Designing a nanobody against an antibiotic biosynthesis monooxygenase

The target is an antibiotic biosynthesis monooxygenase from Pseudomonadota, possibly a single domain of it: MVIEITNYYALPGQFEAVLAQREHASQVRAELGLPAGRIFRKLEGAGPDVRWECYFENRAAYEADLARRNNSAEFRAARECMHTLLERFERHLQTEADTSRIVADPLRNC

The starting nanobody, numbered sequentially along its chain: DVQLQESGGGLVQAGGSLRLSCAASGSIDDFAIVGWWRQAPGKEREFVARIAYGGNTYLADSVKGRFTISIDSAENTLALQMNRLKPEDTAVYYCFANNDIIYWGQGTQVTVSS

Co-folded model of the target and the binder:
């Protein structure tokens, strides 16, 4: 299981435009036969104004998705448009931690 | 891994000018967003300016009309021209470059005396 995460930090007054652009990018993904992912908006606190998450069965599935989106002029145009709305963004690739064999005492290191 | 190094900070009187530069170890044109943040003593980091893909620029309201952001592709540097400096512009200025992750410089001190 692999998760790709993108975090979007909007320019002042651009929050709704960033959200709409992220929805558009997910529509382009669907047209390419790719998973649309999940879109989240900030509720409170520090952190991104908009977040997108997508799960892949394994790294090979992620890399196939990446290759397909990068070969799409429509997806590249959507990504370029997004960047004009942001003061910054972050992209992370993570895997689910395997905790089934952890026998450490959680209080030992405190 | 990209390394960023700021230069051009210093002490200047109010109304004066400074030009900050940021040198990158990789091609600065490969980043989706490059720009500047600043941090005054006892305050959180504050957005200053950035250039996005295609040359689109944005400056914070507090510096609009006084600061100009630019890229010199031949020198592979990001610049911040700061004019009509005010004491409230006193801060450590950080350049950043953003693609998949954000790379930060070490910062350069700008001090504006009244």
């Amino acid at each position: 299981m692999v998760i790709e995460i993108t975090n979007y930090y909007a320019l002042p007054g651009q929050f709704e435009a960033v959200l709409a652009q992220r929805e558009h990018a997910s529509q382009v993904r669907a047209e390419l036969g790719l998973p649309a992912g999940r879109i989240f908006r900030k509720l409170e606190g520090a952190g991104p104004d908009v977040r997108w998450e997508c799960y892949f069965e394994n790294r090979a599935a992620y890399e196939a998705d990446l290759a397909r989106r990068n070969n799409s002029a429509e997806f590249r145009a959507a990504r370029e448009c997004m960047h004009t709305l942001l003061e910054r963004f972050e992209r992370h690739l993570q895997t689910e931690a395997d905790t089934s064999r952890i026998v450490a005492d959680p209080l030992r290191n405190c | 891994d990209v390394q960023l190094q700021e230069s051009g900070g210093g002490l200047v009187q109010a109304g004066g000018s400074l030009r900050l530069s940021c040198a990158a170890s990789g091609s600065i044109d490969d980043f989706a967003i490059v720009g500047w943040w600043r941090q005054a003593p006892g305050k959180e980091r504050e957005f200053v300016a950035r250039i996005a893909y295609g040359g689109n620029t944005y400056l914070a309201d507090s510096v609009k009309g006084r600061f100009t952001i630019s890229i010199d592709s031949a020198e592979n540097t990001l610049a911040l021209q700061m004019n009509r400096l005010k004491p409230e512009d006193t801060a450590v200025y950080y350049c950043f470059a953003n693609n998949d992750i954000i790379y930060w410089g070490q910062g350069t001190q700008v001090t504006v005396s009244s």

Every structure and outcome here is a computed prediction of the interface, and none is a laboratory measurement.

What does p.Asp100Gly do to the starting design, our first reference? Asp100 sits in the nanobody's CDR3 loop and has no contacts we can assign, because the starting design has no reliable position on the target. The variant ranks lower and is set aside. Its position is just as uncertain, so contacts cannot explain the difference.

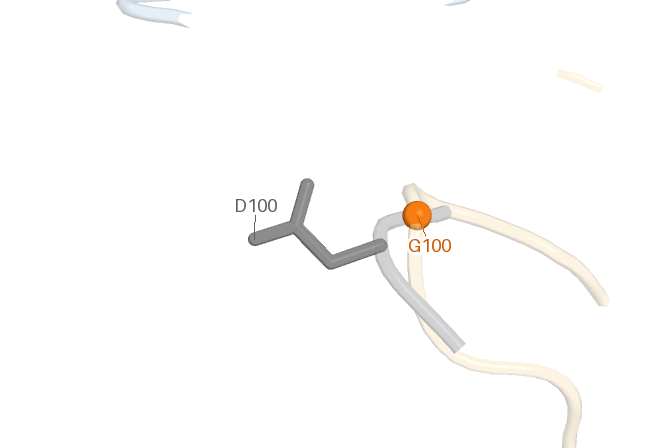
p.Asp100Gly, with the old binder overlaid on the new pose and no target residue near enough to draw; close-ups show old side chains in gray, new ones in orange and target residues in blue. Throughout, dashed lines are the polar contacts of just the one model drawn; only those that persist from model to model count as bonds in the text.

How about p.Ile102Glu, further along CDR3? Ile102 likewise has no known partner. The result is a large predicted gain, and this variant becomes the reference. The nanobody now docks convincingly, with Glu102 lying against the target's Arg88 and forming a salt bridge to it. That charge pair probably helps fix the pose, despite the nearby negative charge of the target's Glu90.

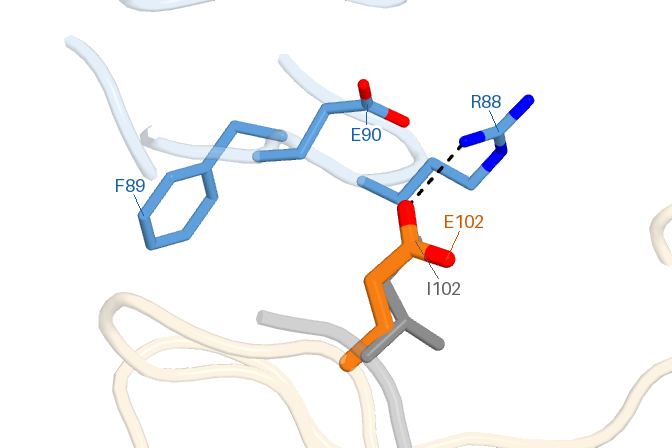
p.Ile102Glu beside the target's Arg88, Phe89 and Glu90.

What happens when p.Glu102Arg reverses that charge? Glu102 pairs with the target's Arg88 but sits near its Glu90, so either sign has a potential partner. The variant ranks far lower, and Glu102 stays. No dependable pose remains, which suggests that complementing Arg88 matters more than complementing Glu90.

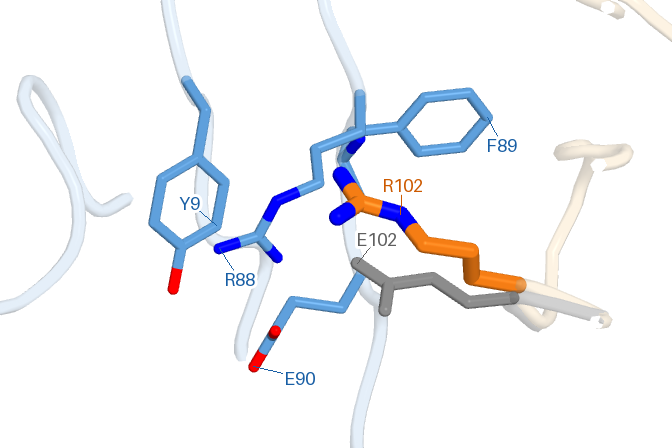
p.Glu102Arg overlaid on the reference pose, with the target's Tyr9, Arg88, Phe89 and Glu90.

How do p.Ile33Asn and p.Asp100Glu fare together? Ile33, in CDR1, rests against the target's Leu86 and Phe89. Asp100 lies along the target's Arg91, making both a salt bridge and a backbone-to-backbone hydrogen bond. The pair brings a large predicted loss and is dropped. The complex no longer has a clear arrangement. A polar amide may suit the hydrophobic patch poorly, or the longer acid may fit badly beside Arg91, but the effects cannot be separated.

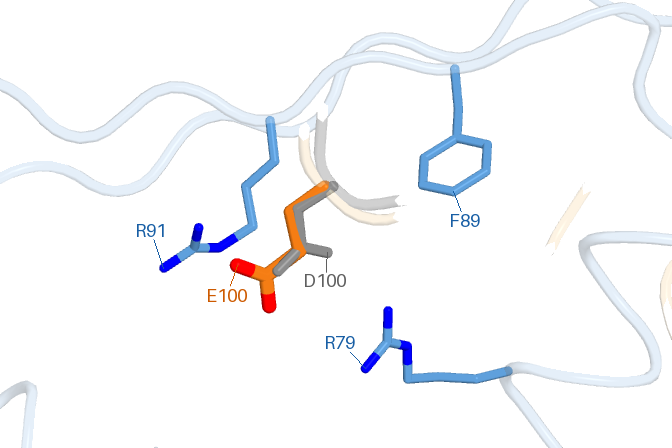
p.Asp100Glu overlaid on the reference pose, with the target's Arg79, Phe89 and Arg91.

What comes of combining p.Ile33Leu, p.Asn56Ser and p.Asp100Gly? Ile33 and Asp100 have the contacts just described, while Asn56 in CDR2 leans on the target's Thr84. This variant ranks higher, and all three mutations enter the reference. Leu33 keeps the target's Leu86 and Phe89 and also reaches its His83 and Arg88. Ser56 only grazes Thr84, Gly100 keeps the backbone bond to Arg91 without the salt bridge, and the nanobody's Asn98 loses contact with Arg88.

Leucine branches further from the backbone than isoleucine and may fit this patch better, though no single mutation can take the credit. Notice that p.Asp100Gly, a loss in the starting design, is here part of a gain.

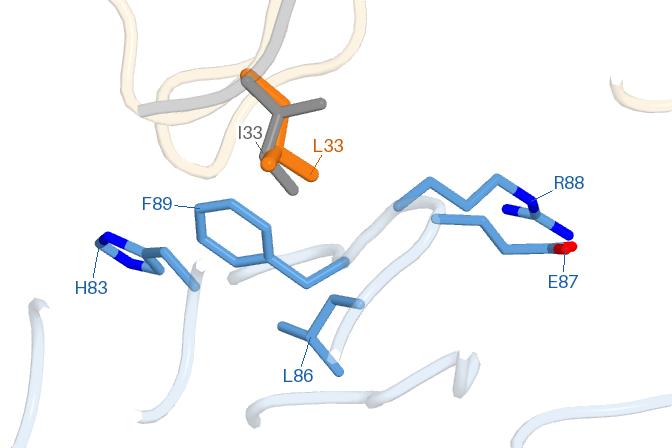
p.Ile33Leu among the target's His83, Leu86, Glu87, Arg88 and Phe89.

What follows from p.Asn99Ser and p.Gly100Ala, neighbors in CDR3? Asn99 brushes the target's Phe89 and Arg91, and Gly100 bonds to the Arg91 backbone. Together they rank far lower, so the reference stands. The nanobody can no longer be placed with confidence. Both changes are chemically modest, which hints that this stretch is sensitive to backbone shape.

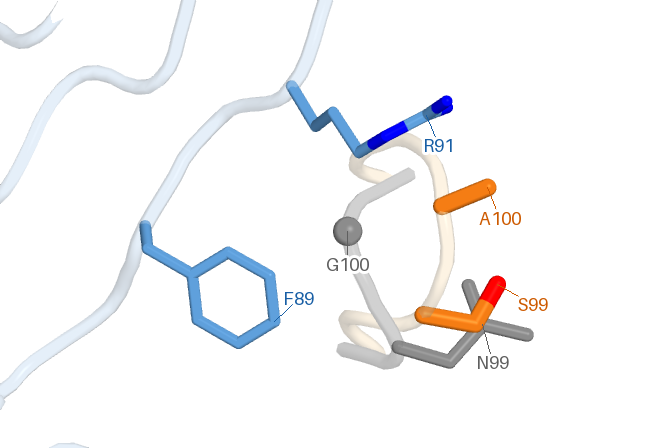
p.Gly100Ala and p.Asn99Ser near the target's Phe89 and Arg91.

And what about p.Gly100Ser alone? Glycine's contribution is its main-chain hydrogen bond with the target's Arg91. The predicted loss is large, and Gly100 is kept. Ser100 makes only a glancing contact with Arg91, the hydrogen bond is gone, and the nanobody's Glu102 no longer rests on the target's Glu90. Size alone is not the explanation, since the larger aspartate makes the bond. Perhaps glycine manages through flexibility and aspartate through its salt bridge, while serine has neither advantage.

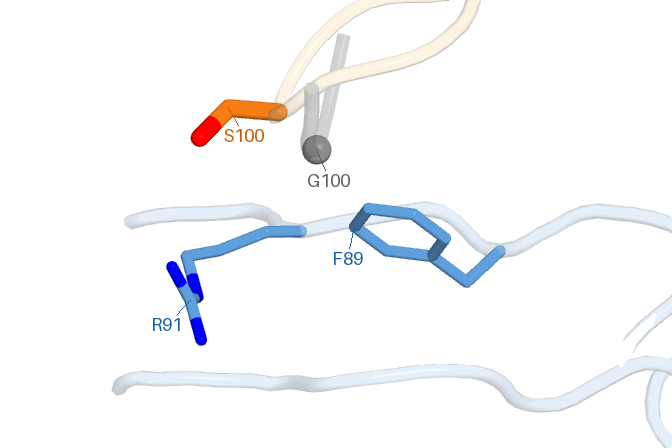
p.Gly100Ser near the target's Phe89 and Arg91.

How does p.Glu102Arg behave in the current background? Glu102 still forms its salt bridge with the target's Arg88, and here it also presses against the like-charged Glu90. Once again the variant ranks far lower and is discarded. With no credible pose in either background, the likely lesson is that a positive charge facing Arg88 costs more than any pairing with Glu90 returns.

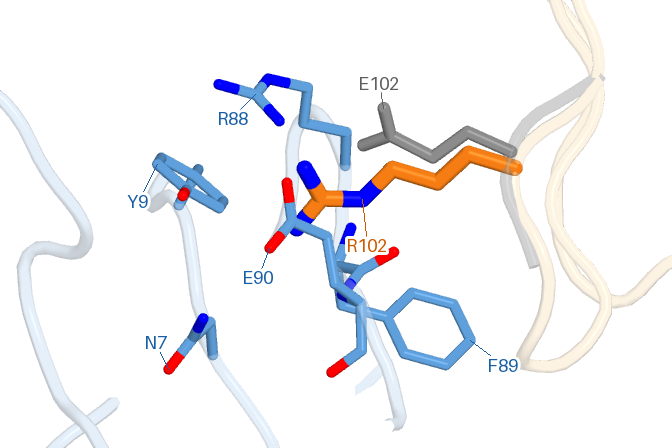
p.Glu102Arg overlaid on the reference pose, with the target's Asn7, Tyr9, Arg88, Phe89 and Glu90.

What is the effect of more bulk, through p.Leu33Tyr and p.Ala52Ile? Leu33 nestles among the target's His83, Leu86, Arg88 and Phe89, and Ala52 in CDR2 lightly touches its His83 and Thr84. The outcome is a large predicted loss, and neither mutation is kept. The docking becomes uncertain. Both positions face His83, so crowding there is plausible, whether from one side chain or both.

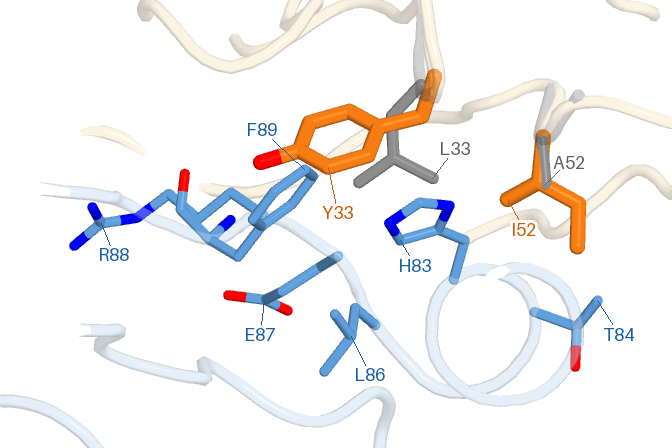
p.Leu33Tyr and p.Ala52Ile overlaid on the reference pose, with the target's His83, Thr84, Leu86, Arg88 and Phe89.

What does p.Tyr58Trp change in CDR2? Tyr58 lies against Leu11 and Pro12, in a loop of the target. The variant ranks lower, leaving the reference as it was. Trp58 holds on to Leu11 but loses Pro12, so the larger ring seems to fit this loop less well.

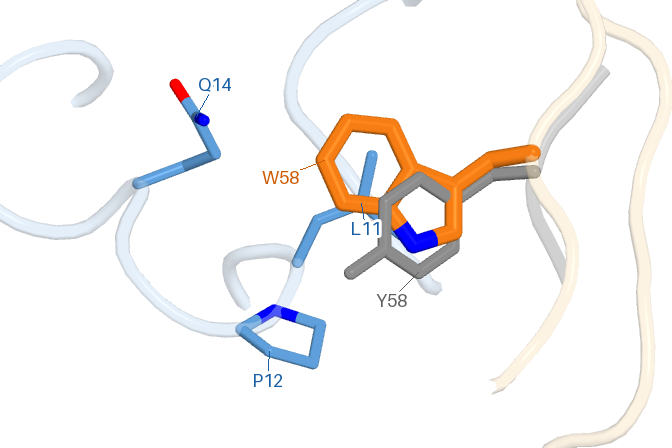
p.Tyr58Trp beside the target's Leu11, Pro12 and Gln14.

Where do p.Ala32Arg, p.Asn98Phe and p.Asn99Leu take the design? Ala32 in CDR1 tucks against the target's His83 and Phe89. Asn98 contacts Phe89 and hydrogen bonds to its backbone, while Asn99 skims Phe89 and Arg91. This set ranks far lower and is not carried forward. No well-defined complex emerges. Phenylalanine cannot make asparagine's side-chain hydrogen bonds, and arginine may be too large for alanine's place, but any of the three could be responsible.

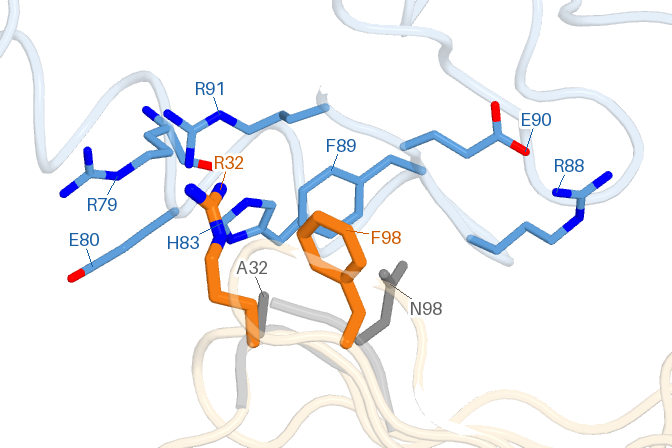
p.Ala32Arg and p.Asn98Phe overlaid on the reference pose, with target residues including His83, Arg88, Phe89 and Arg91.

What if p.Leu33Ile and p.Gly100Asp restore two original residues while Ser56 remains? Leu33 spans the target's His83, Leu86, Arg88 and Phe89, and Gly100 bonds to the backbone of its Arg91. The reversal is a predicted loss, so the reference holds. Ile33 retreats to Leu86 and Phe89, Asp100 regains its salt bridge to Arg91, and the nanobody's Asn98 meets Arg88 again. Leu33 and Gly100 are therefore favored as a pair, perhaps because leucine's broader contact outweighs the salt bridge.

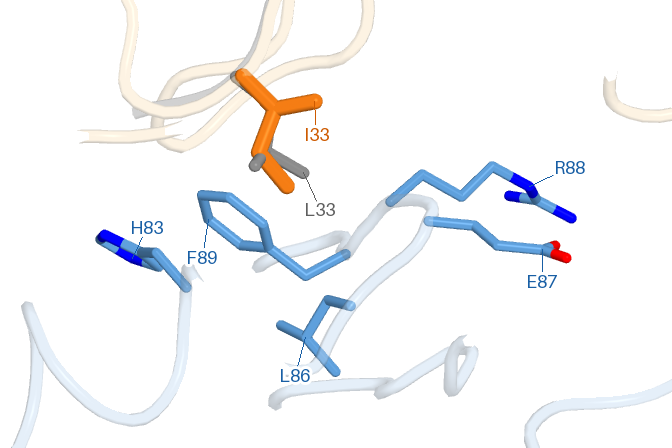
p.Leu33Ile among the target's His83, Leu86, Glu87, Arg88 and Phe89.

How are p.Leu33Phe and p.Glu102Asp received? Leu33 fills the patch around the target's Leu86 and Phe89, while Glu102 bridges to its Arg88 and touches its Glu90. The variant ranks far lower, and both mutations are dropped. Its placement on the target is unreliable. A rigid ring may not fit where leucine does, or the shorter acid may fall short of Arg88, and this variant cannot tell us which.

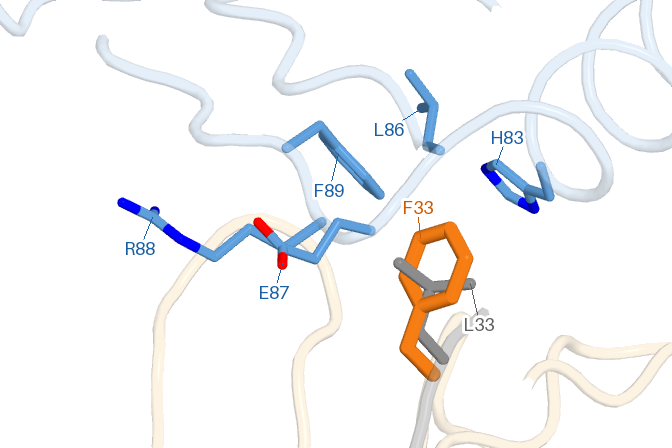
p.Leu33Phe with the target's His83, Leu86, Glu87, Arg88 and Phe89.

What do p.Tyr58Gly and p.Asn99Asp do together? Tyr58 covers the target's Leu11 and Pro12, and Asn99 is only loosely in touch with its Phe89 and Arg91. They yield a predicted gain and form the new reference. Gly58 just brushes Leu11 and Asp99 just brushes Phe89, but the surroundings shift. The nanobody's Arg50 now contacts Leu11 and hydrogen bonds to the backbone of the target's His83, and Ser56 settles against Thr84. Meanwhile, the nanobody's Trp37 and Glu102 lose their contacts with the target's Glu87 and Glu90, respectively.

Removing the ring may give Arg50 room, and a negative Asp99 may suit the nearby Arg91, although no salt bridge appears. Neither mutation is tested alone.

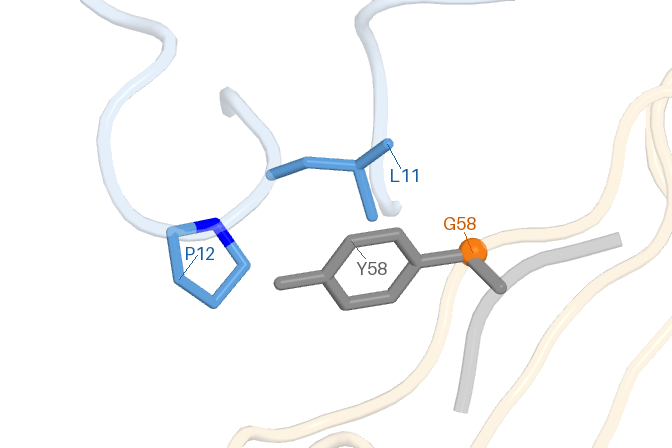
p.Tyr58Gly beside the target's Leu11 and Pro12.

What happens if p.Gly58Met puts a side chain back? Gly58 has only a faint contact with the target's Leu11. A large predicted loss follows, and glycine stays. There is no longer a trustworthy pose. Methionine might disturb the nanobody's Arg50, but the bulkier tyrosine and tryptophan both allow docking in the earlier background, so the contacts leave the size of this loss unexplained.

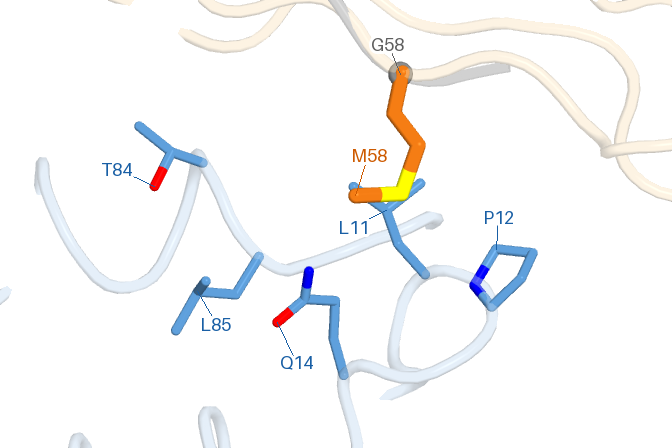
p.Gly58Met overlaid on the reference pose, with the target's Leu11, Pro12, Gln14, Thr84 and Leu85.

How does the combination of p.Ala52Val, p.Gly58Lys and p.Phe96His compare? Ala52 now sits against the target's His83, Gly58 grazes its Leu11, and Phe96, at the base of CDR3, skims its Glu87 and Arg88. The variant ranks lower and is not adopted. Val52 meets both His83 and Thr84, Lys58 lies on Leu11, His96 only grazes Arg88, and the nanobody's Trp37 regains Glu87. However, Leu33 loses His83 and Leu86, and Arg50 loses Leu11. The new contacts appear to come at the expense of more useful ones.

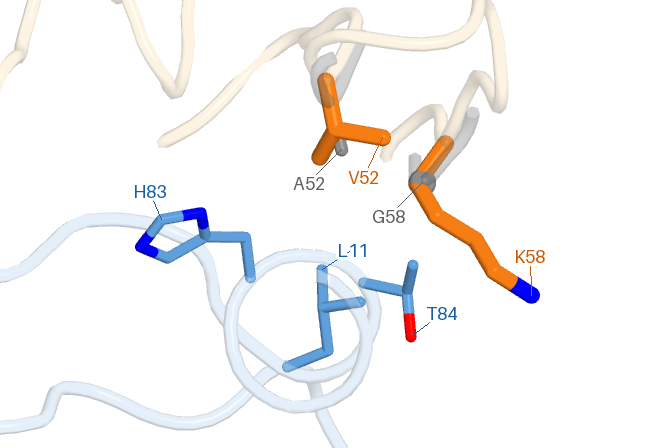
p.Ala52Val and p.Gly58Lys with the target's Leu11, His83 and Thr84.

The best design overall carries p.Ile33Leu, p.Asn56Ser, p.Tyr58Gly, p.Asn99Asp, p.Asp100Gly and p.Ile102Glu. It ranks far higher than the start and has a confidently predicted interface.

Its sequence is: DVQLQESGGGLVQAGGSLRLSCAASGSIDDFALVGWWRQAPGKEREFVARIAYGGSTGLADSVKGRFTISIDSAENTLALQMNRLKPEDTAVYYCFANDGIEYWGQGTQVTVSS

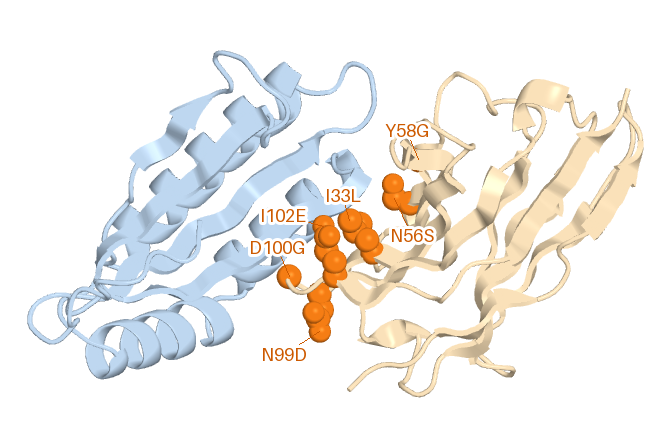
The final complex, with the target in pale blue, the nanobody in pale orange and the side chains that differ from the start as orange spheres.

On this target, the predictions favor a binder that follows the helix and strand from Glu80 to Arg91 and also reaches Leu11. They favor glutamate at nanobody position 102, paired with the target's Arg88, and a medium-sized aliphatic side chain at 33, preferably leucine, among His83, Leu86, Arg88 and Phe89. Small alanines at 32 and 52 fit beside the target's His83. Nearby, the nanobody's Tyr53 and Ser56 meet Glu80 and Thr84, and its framework residues Trp37 and Phe47 cover Arg88, Glu87 and Leu11.

The modelled interface also relies on hydrogen bonds to the target's backbone: from the nanobody's Arg50 to His83, Thr84 and Leu86, from Asn98 to Phe89, and from Gly100 to Arg91. Glycine at 58, together with Asp99, is favored and may leave space for Arg50.

The clearest things to avoid, each predicted from a single mutation, are arginine at 102, serine at 100, and methionine or tryptophan at 58. Aromatic or polar residues at 33 and extra bulk at 32, 52 or 98 also look unfavorable, though that evidence comes only from combined mutations.